# A nanobody against the strand edge of YbeY

A glutamate stands out from an exposed β-strand of endoribonuclease YbeY from Candidatus Mycoplasma haemohominis, with a partly hydrophobic helix on one side and an acidic loop on the other. Our starting nanobody lays its CDR3 along that strand, backbone to backbone.

The target sequence: MDNYLERIFLIFLNRFNLINRKLFVEIGIFEADVIRKLNKRYRGKDLETDVLSFPMEPQSGEKLLGAVYFCYSIIENKYEDVLFGFCFLFAHSLLHLIGYEHNEEMFSIQDEIIREVFE

The starting nanobody: QVQLVESGGGLVQAGGSLRLSCAASGFLFNIDKYRWYRQAPGKEREWVAAIYPSDGSTYYADSVKGRFTISRDNAKNTVYLQMNSLKPEDTAVYYCNVLEKKTPYLYLGYWGQGTQVTVSA

This is the structural model for those sequences.
């Protein structure tokens, strides 16, 4: 799984001309109770969700794009192919981290990234 | 399976001291940094301190500078938070966080379940 997520991140960085910025992203895989606690704090919602993404407080000199936290059990239940589920949600989350909102352009870019990683 | 276990919390009077520990069990190969966060009742979780094992550098939130010291013991895979001159506003659940470098681009975060610190006036 880590190899696929790294490929998605590299495709994303290249598409947005960010490859030379030395960026990294924090990921986490958690159970639903942990995600619900994190969602309540960061999003103001007490909801289950398959993925959370948010900016992290940068520390001096860090090139952190943000954090993407997955709920394993929700992804497993929602997607027949769990690997595809993680990849789909990761690409989605990266676009949110750079300011995209849900619209046709965002979904088109997400689809392009996913097609490229699975060829 | 990686687990982080915080300990050392408790009830202490203002002006007192506590030392928190965070022991990591399981396999953590390439630790980028250890972090302490805290969350007071009704407030957002806030960053407190960080230590980088690569060079031993340390960083602190302004609210704790000069009072708190983060340190680690390489041999025991344990990080500490020494808290001195405690104030009632330091009352919170304290969380340990470890950031593991998986690749140059992907870092994996681990969280403990927290330890309660209560500072009475």
């Amino acid at each position: 799984m880590d190899n696929y997520l790294e490929r998605i991140f590299l495709i994303f960085l290249n598409r947005f001309n960010l490859i030379n910025r030395k960026l990294f992203v924090e990921i986490g895989i958690f159970e639903a109770d942990v995600i619900r606690k994190l969602n309540k704090r960061y999003r103001g919602k007490d909801l289950e969700t398959d993925v959370l993404s948010f900016p992290m407080e940068p520390q001096s000199g860090e090139k952190l794009l943000g954090a993407v936290y997955f709920c394993y059990s929700i992804i497993e239940n929602k997607y027949e192919d769990v690997l595809f589920g993680f990849c789909f949600l990761f690409a989605h989350s990266l676009l949110h981290l750079i300011g995209y909102e849900h619209n046709e352009e965002m979904f088109s870019i997400q689809d392009e990234i996913i097609r490229e990683v699975f060829e | 399976q990686v687990q982080l276990v915080e300990s050392g919390g408790g009830l202490v009077q203002a002006g007192g001291s506590l030392r928190l520990s965070c022991a990591a069990s399981g396999f953590l190969f390439n630790i980028d940094k250890y972090r302490w966060y805290r969350q007071a009742p009704g407030k957002e979780r806030e960053w407190v301190a960080a230590i980088y094992p690569s060079d031993g550098s340390t960083y602190y939130a302004d609210s704790v500078k000069g009072r708190f010291t983060i340190s680690r013991d390489n041999a025991k895979n344990t990080v500490y938070l020494q808290m001195n001159s405690l104030k009632p506003e330091d009352t919170a659940v304290y969380y340990c966080n470890v950031l593991e470098k998986k690749t140059p681009y992907l870092y994996l975060g681990y969280w403990g379940q927290g330890t309660q610190v209560t500072v009475s006036a």

Numbering runs sequentially along each chain, with no antibody scheme applied. Each trial makes a substitution in the template, meaning the best nanobody so far. All structures and effects here are computed from models of the interface, not measured.

## CDR3 between helix and strand

If the nanobody is edited by Y105→P, it is predicted to bind less strongly. This CDR3 tyrosine lies against target helix residues E6, F9, L10 and L13, while its backbone hydrogen-bonds to target V25. Proline lacks both the broad ring and the amide hydrogen, and either loss could explain why the variant finds no reliable pose.

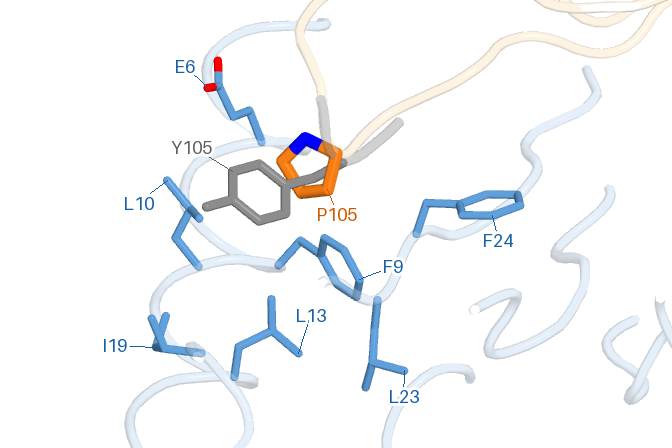
Y105→P near target E6, F9, L10 and L13, with the old side chain gray, the new one orange and target residues blue. The close-ups each come from a single predicted structure, whose polar contacts are dashed; some don't hold up in repeat predictions, and the text doesn't count them.

Next door, L106→E probably impairs binding. The leucine rests on target D2, L5 and E6, and with glutamate the model cannot place the nanobody convincingly. A carboxylate would presumably be poor company for L5 and be repelled by the flanking acids.

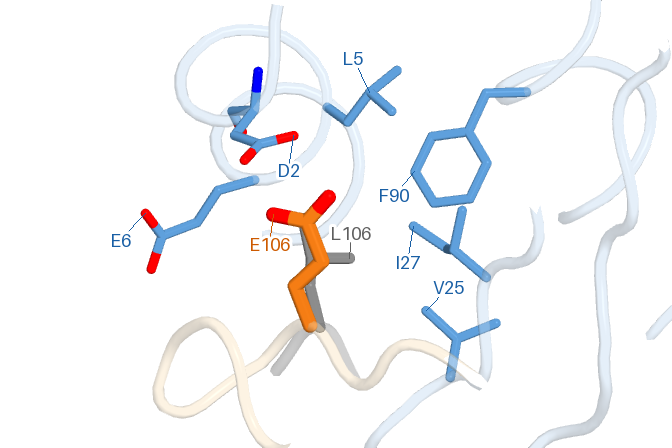
L106→E among target D2, L5, E6 and I27.

With Y107→D, the modelled nanobody holds the target less firmly. This CDR3 tyrosine covers target F24, and its main chain pairs with target V25 and I27. The variant's pose is uncertain; I suspect a short, charged side chain makes a poor cover for a phenyl ring.

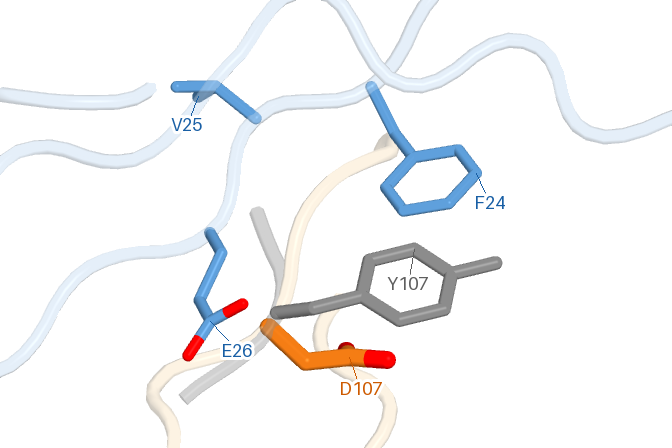
Y107→D, laid onto the earlier design's pose, beside target F24, V25 and E26.

The expected consequence of Y107→N is also weakened binding. Asparagine is about the size of aspartate but neutral, and it too yields no dependable pose. That points to the missing ring on target F24 more than to charge alone. The starting design remains the template.

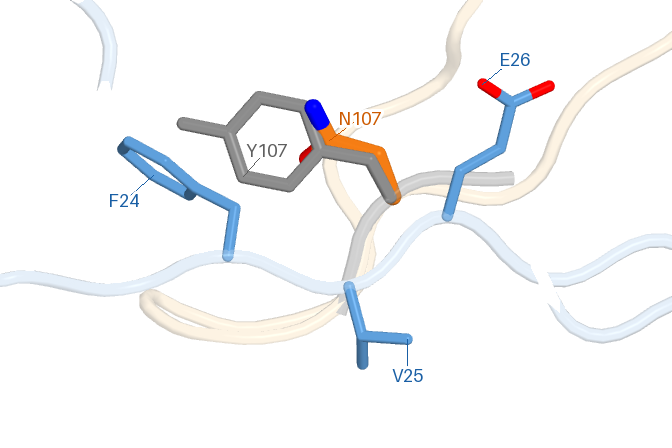
Y107→N beside target F24, V25 and E26.

## The acidic patch and the CDR3 aromatics

As a result of Y52→R, predicted affinity increases. The CDR2 tyrosine only grazes target E62, whereas arginine forms a salt bridge with it, a natural match for this acidic surface. Other contacts shift too: nanobody Y59 meets target S60 and nanobody W111 settles on target L38 and Y69, while nanobody Q39 leaves target R41. The gain may therefore extend beyond the ion pair. R52 joins the template.

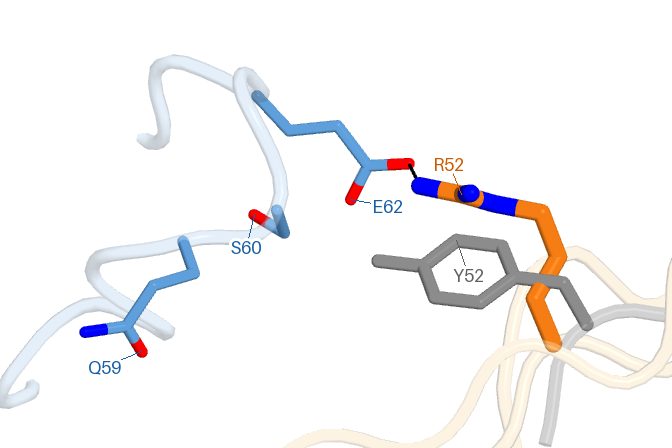
Y52→R near target Q59, S60 and E62.

The Y107→H variant is predicted to bind about as well as this new template. Histidine keeps the packing on target F24 and the backbone bonds to V25 and I27, although nanobody Y59 slips off target S60. A smaller, more polar aromatic ring apparently suffices, but with nothing gained the tyrosine stays.

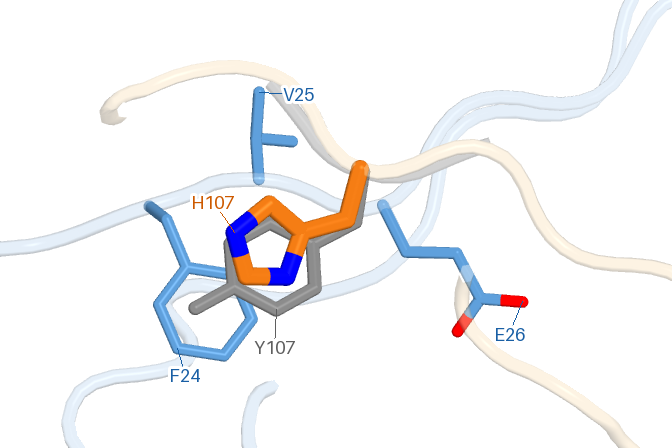
Y107→H beside target F24, V25 and E26.

If we make R35→Q in CDR1, the nanobody is expected to bind less strongly. In the template this arginine forms salt bridges with target E26, the strand glutamate, and E57 in the loop. Glutamine is shorter and cannot offset their charge, which likely explains why no clear binding mode emerges.

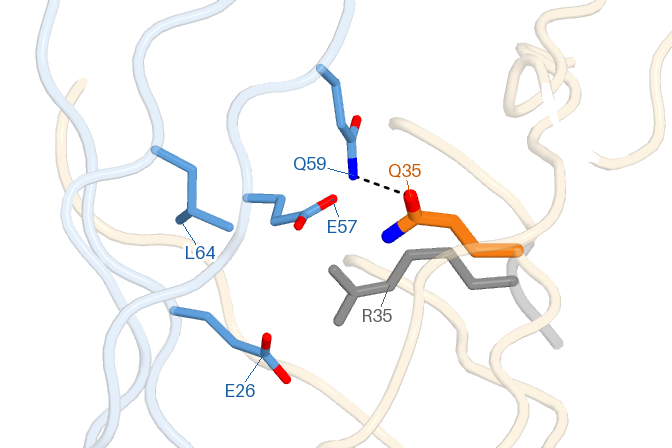
R35→Q near target E26, E57, Q59 and L64.

Y105→F probably impairs binding. Phenylalanine keeps the ring that lies on target F9, L10 and L13, yet the complex is no longer modelled with confidence. Only the hydroxyl is gone, and it has no evident hydrogen-bond partner in the template, so the contacts do not explain this loss.

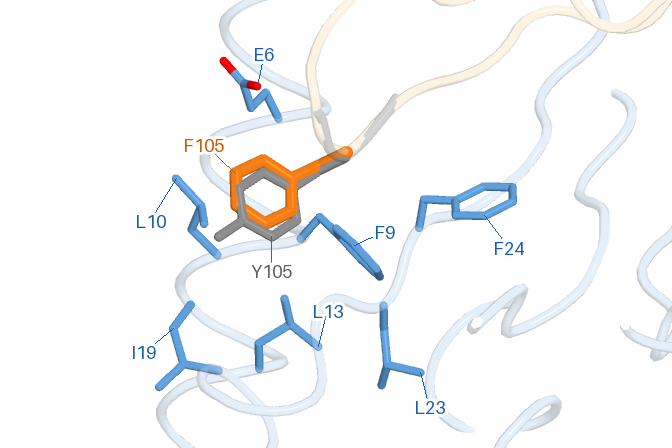
Y105→F near target E6, F9, L10 and L13.

With D32→T, the nanobody's predicted hold on the target loosens. This CDR1 aspartate sits close to target E62, so removing its charge might seem helpful, but the variant has no trustworthy pose. Perhaps the aspartate supports its own loop; the interface contacts offer no reason.

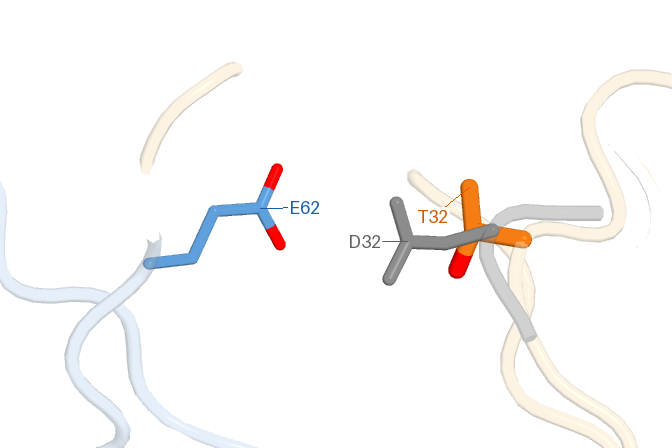
D32→T near target E62.

The computed consequence of Y105→L is greatly weakened binding, with no settled placement on the target. Leucine is hydrophobic enough for target F9, L10 and L13, but it is branched where tyrosine is flat. I infer that hydrophobicity alone does not satisfy this surface.

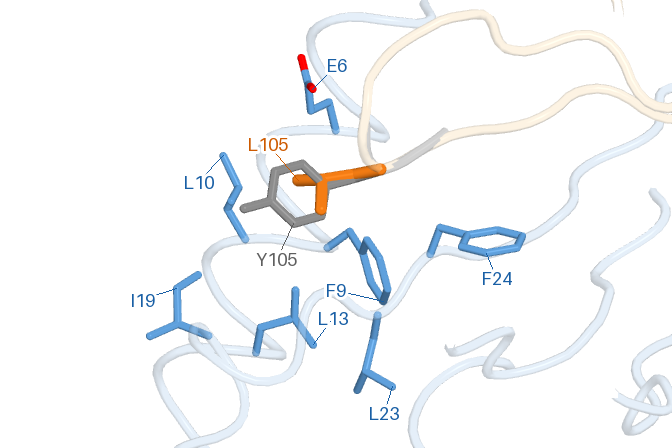
Y105→L near target E6, F9, L10 and L13.

After I31→V, predicted affinity holds roughly level. Neither side chain makes lasting contact with the target from this CDR1 position, so trimming a methyl group plausibly goes unnoticed. The template still carries Y52→R alone.

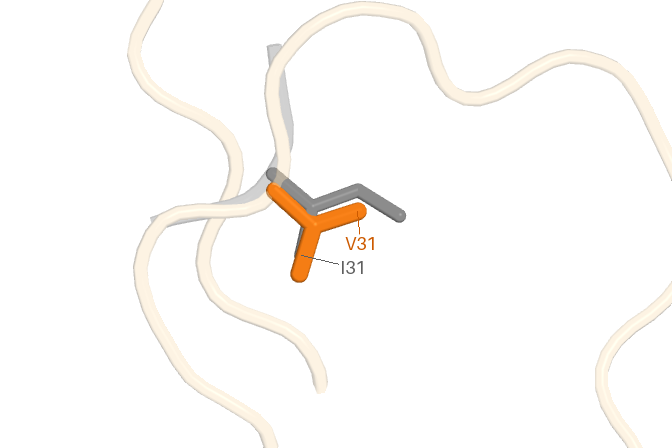
I31→V, with no target residue close enough to be drawn.

## The strand and its surroundings

The G109→S variant shows a large gain in predicted affinity. Glycine, late in CDR3, offers only a backbone hydrogen bond to target I27. Serine keeps that bond and also nestles against target E26 and Y69, hydrogen-bonding to both, while nanobody W111 gives up its packing on Y69. A small hydroxyl seems to fit between these polar groups without disturbing the strand pairing. S109 is carried forward.

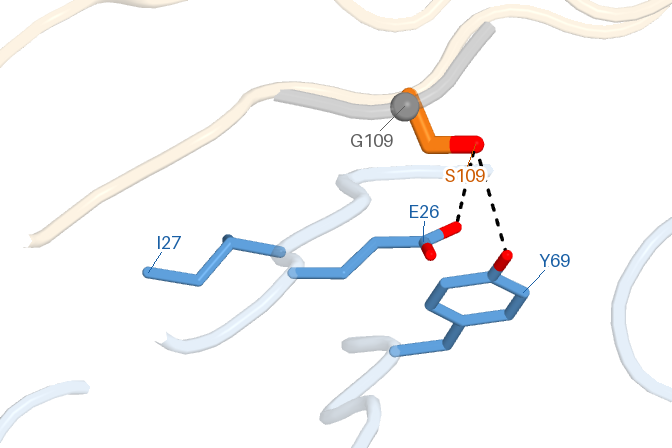
G109→S beside target E26, I27 and Y69.

If P53→V is made in CDR2, the nanobody is predicted to bind about as strongly. Neither residue touches the target consistently. Elsewhere, nanobody K102 gains a salt bridge to target D2 and nanobody W111 reaches target F54, while nanobody R35 loses its bridge to target E57. These shifts may cancel, and the proline is retained.

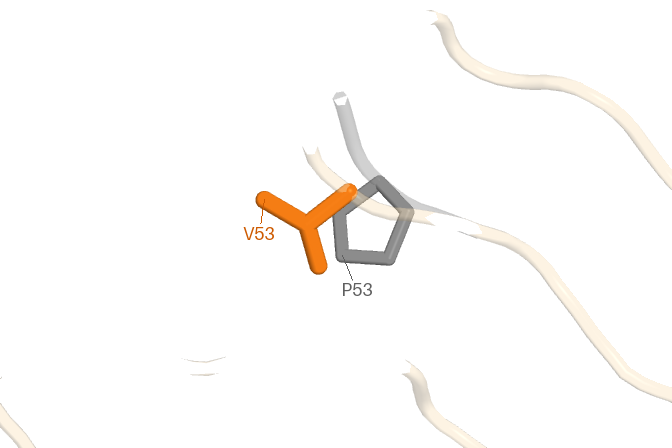
P53→V, with no target residue within drawing range.

Y107→I probably impairs binding. Isoleucine still touches target F24 and preserves the backbone pairing with V25 and I27, but nanobody W47 loses contact with target E57, and nanobody L106 with target D2. Since histidine is tolerated here and aspartate, asparagine and isoleucine are not, a flat aromatic ring seems to be what seats this position properly.

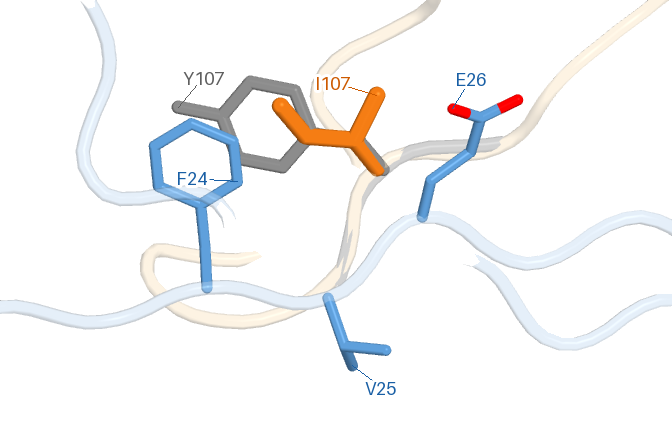
Y107→I beside target F24, V25 and E26.

## The N-terminal helix

With Y105→G, the modelled nanobody grips less firmly. The backbone bond to target V25 survives, but the packing on E6, F9, L10 and L13 vanishes. Nanobody T103 lets go of target E6, and nanobody L106 of target D2. Nanobody K102 moves onto both acids and forms a salt bridge with D2, apparently without making up the loss. Glycine keeps a defined pose where phenylalanine and leucine, on an earlier template, do not, so lost bulk cannot be the whole story at this position.

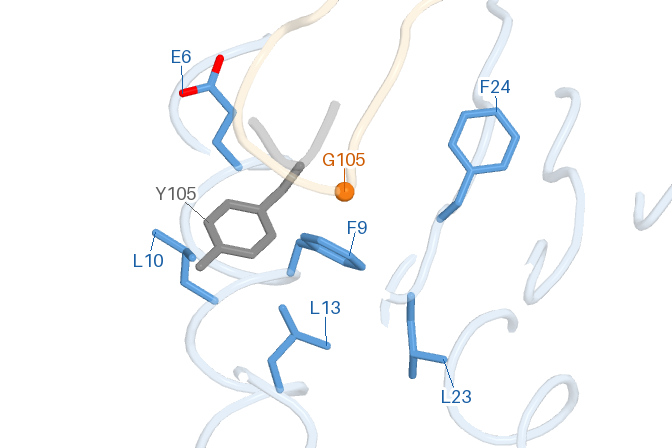
Y105→G near target E6, F9, L10 and L13.

The predicted consequence of L106→H is much weaker binding. Leucine fits against target L5 and the flanks of D2 and E6, whereas the histidine variant cannot be docked with any assurance. A rigid, polar ring probably suits this spot in neither shape nor chemistry.

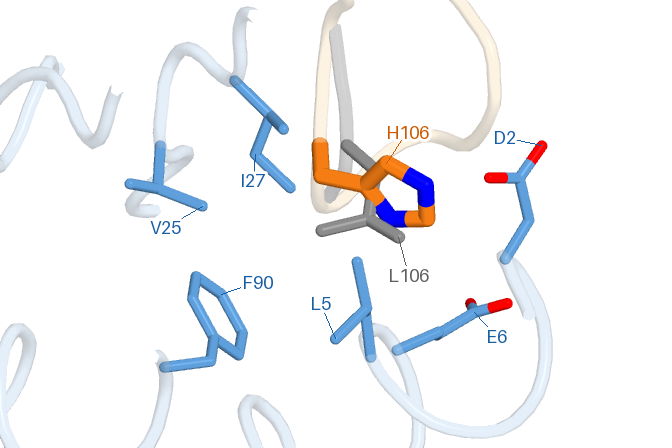
L106→H among target D2, L5, E6 and I27.

As a result of L106→A, computed affinity falls steeply, and the pose is again unresolved. Alanine is nonpolar but presumably too short to reach across target D2, L5 and E6. Together with glutamate and histidine, it suggests that this position needs both leucine's size and its aliphatic character.

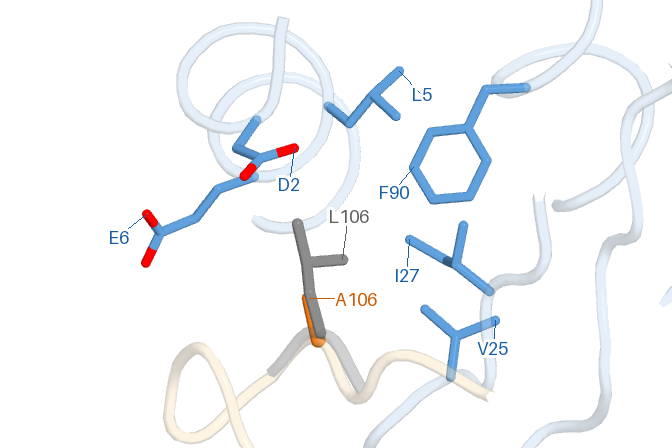
L106→A among target D2, L5, E6 and I27.

The L108→Y variant gains predicted affinity. This CDR3 leucine touches only target I27. Tyrosine keeps that contact and extends to target D2 at the start of the helix, packing against it and forming a hydrogen bond. A long ring with a polar tip seems well suited to spanning a hydrophobic strand residue and an acid. Y108 enters the template.

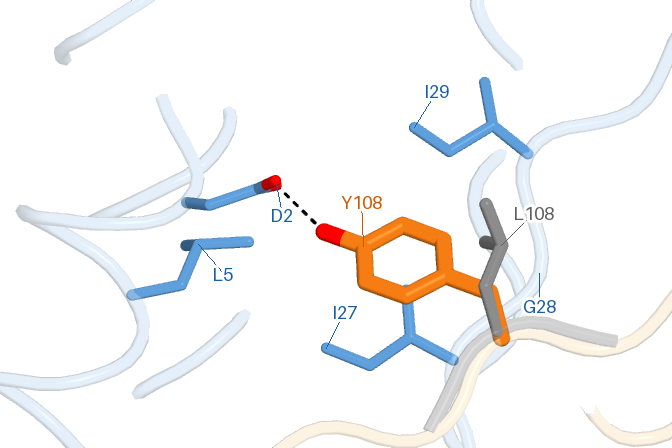
L108→Y near target D2, L5, I27 and I29.

If that tyrosine is replaced by Y108→S, the nanobody is expected to bind less strongly. Serine has a hydroxyl but lacks the reach, so it loses target D2 and merely brushes I27. Nanobody L106 also comes off I27, and the backbone hydrogen bond between nanobody G42 and target K40 disappears. The ring probably matters both as a packing surface and as a spacer for the hydroxyl, and the template keeps it.

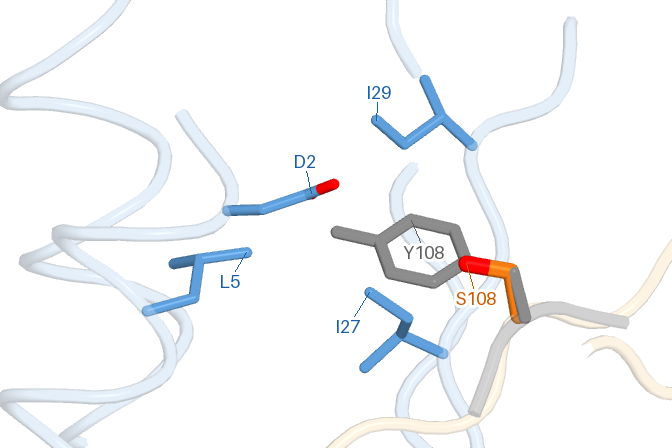
Y108→S near target D2, L5, I27 and I29.

## The interface as a whole

The best design carries Y52→R/L108→Y/G109→S. It is predicted to bind far more strongly than the starting nanobody, and its interface is modelled with confidence.

The final sequence: QVQLVESGGGLVQAGGSLRLSCAASGFLFNIDKYRWYRQAPGKEREWVAAIRPSDGSTYYADSVKGRFTISRDNAKNTVYLQMNSLKPEDTAVYYCNVLEKKTPYLYYSYWGQGTQVTVSA

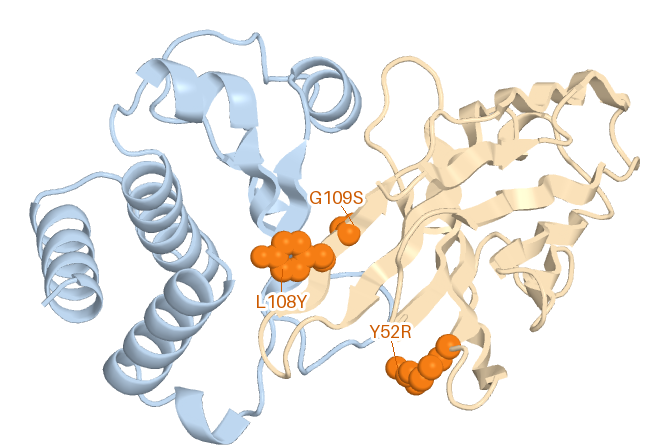
The final complex, with the target pale blue, the nanobody pale orange and the side chains that differ from the start as orange spheres.

The predictions favor a CDR3 that pairs its backbone with target V25 and I27 and fills the surface on either side. Toward the helix, they favor tyrosine at nanobody position 105 over target F9, L10 and L13, leucine at 106 against target L5, and tyrosine at 108 reaching from target I27 to D2. Position 107 appears to need an aromatic ring on target F24, either tyrosine or histidine. Serine at 109, hydrogen-bonded to target E26 and Y69, brings the largest single predicted gain.

Along the acidic side, the models favor positive charge. Nanobody R35 bridges target E26 and E57, and nanobody K33 also pairs with E57 in the final complex. Arginine is preferred to tyrosine at 52, although its bridge to target E62 is not among the final model's contacts. Nanobody framework residues R45, W47 and W111 complete the footprint on target L38, Q59 and F30, though they are untested.

The predictions argue against replacing nanobody Y105, even with phenylalanine, against shortening L106 or making it polar, and against nonaromatic residues at 107 or a short side chain at 108. They also discourage neutralizing R35 or, less intuitively, D32. The substitutions tried at nanobody positions 31 and 53, which make no steady contact with the target, change little.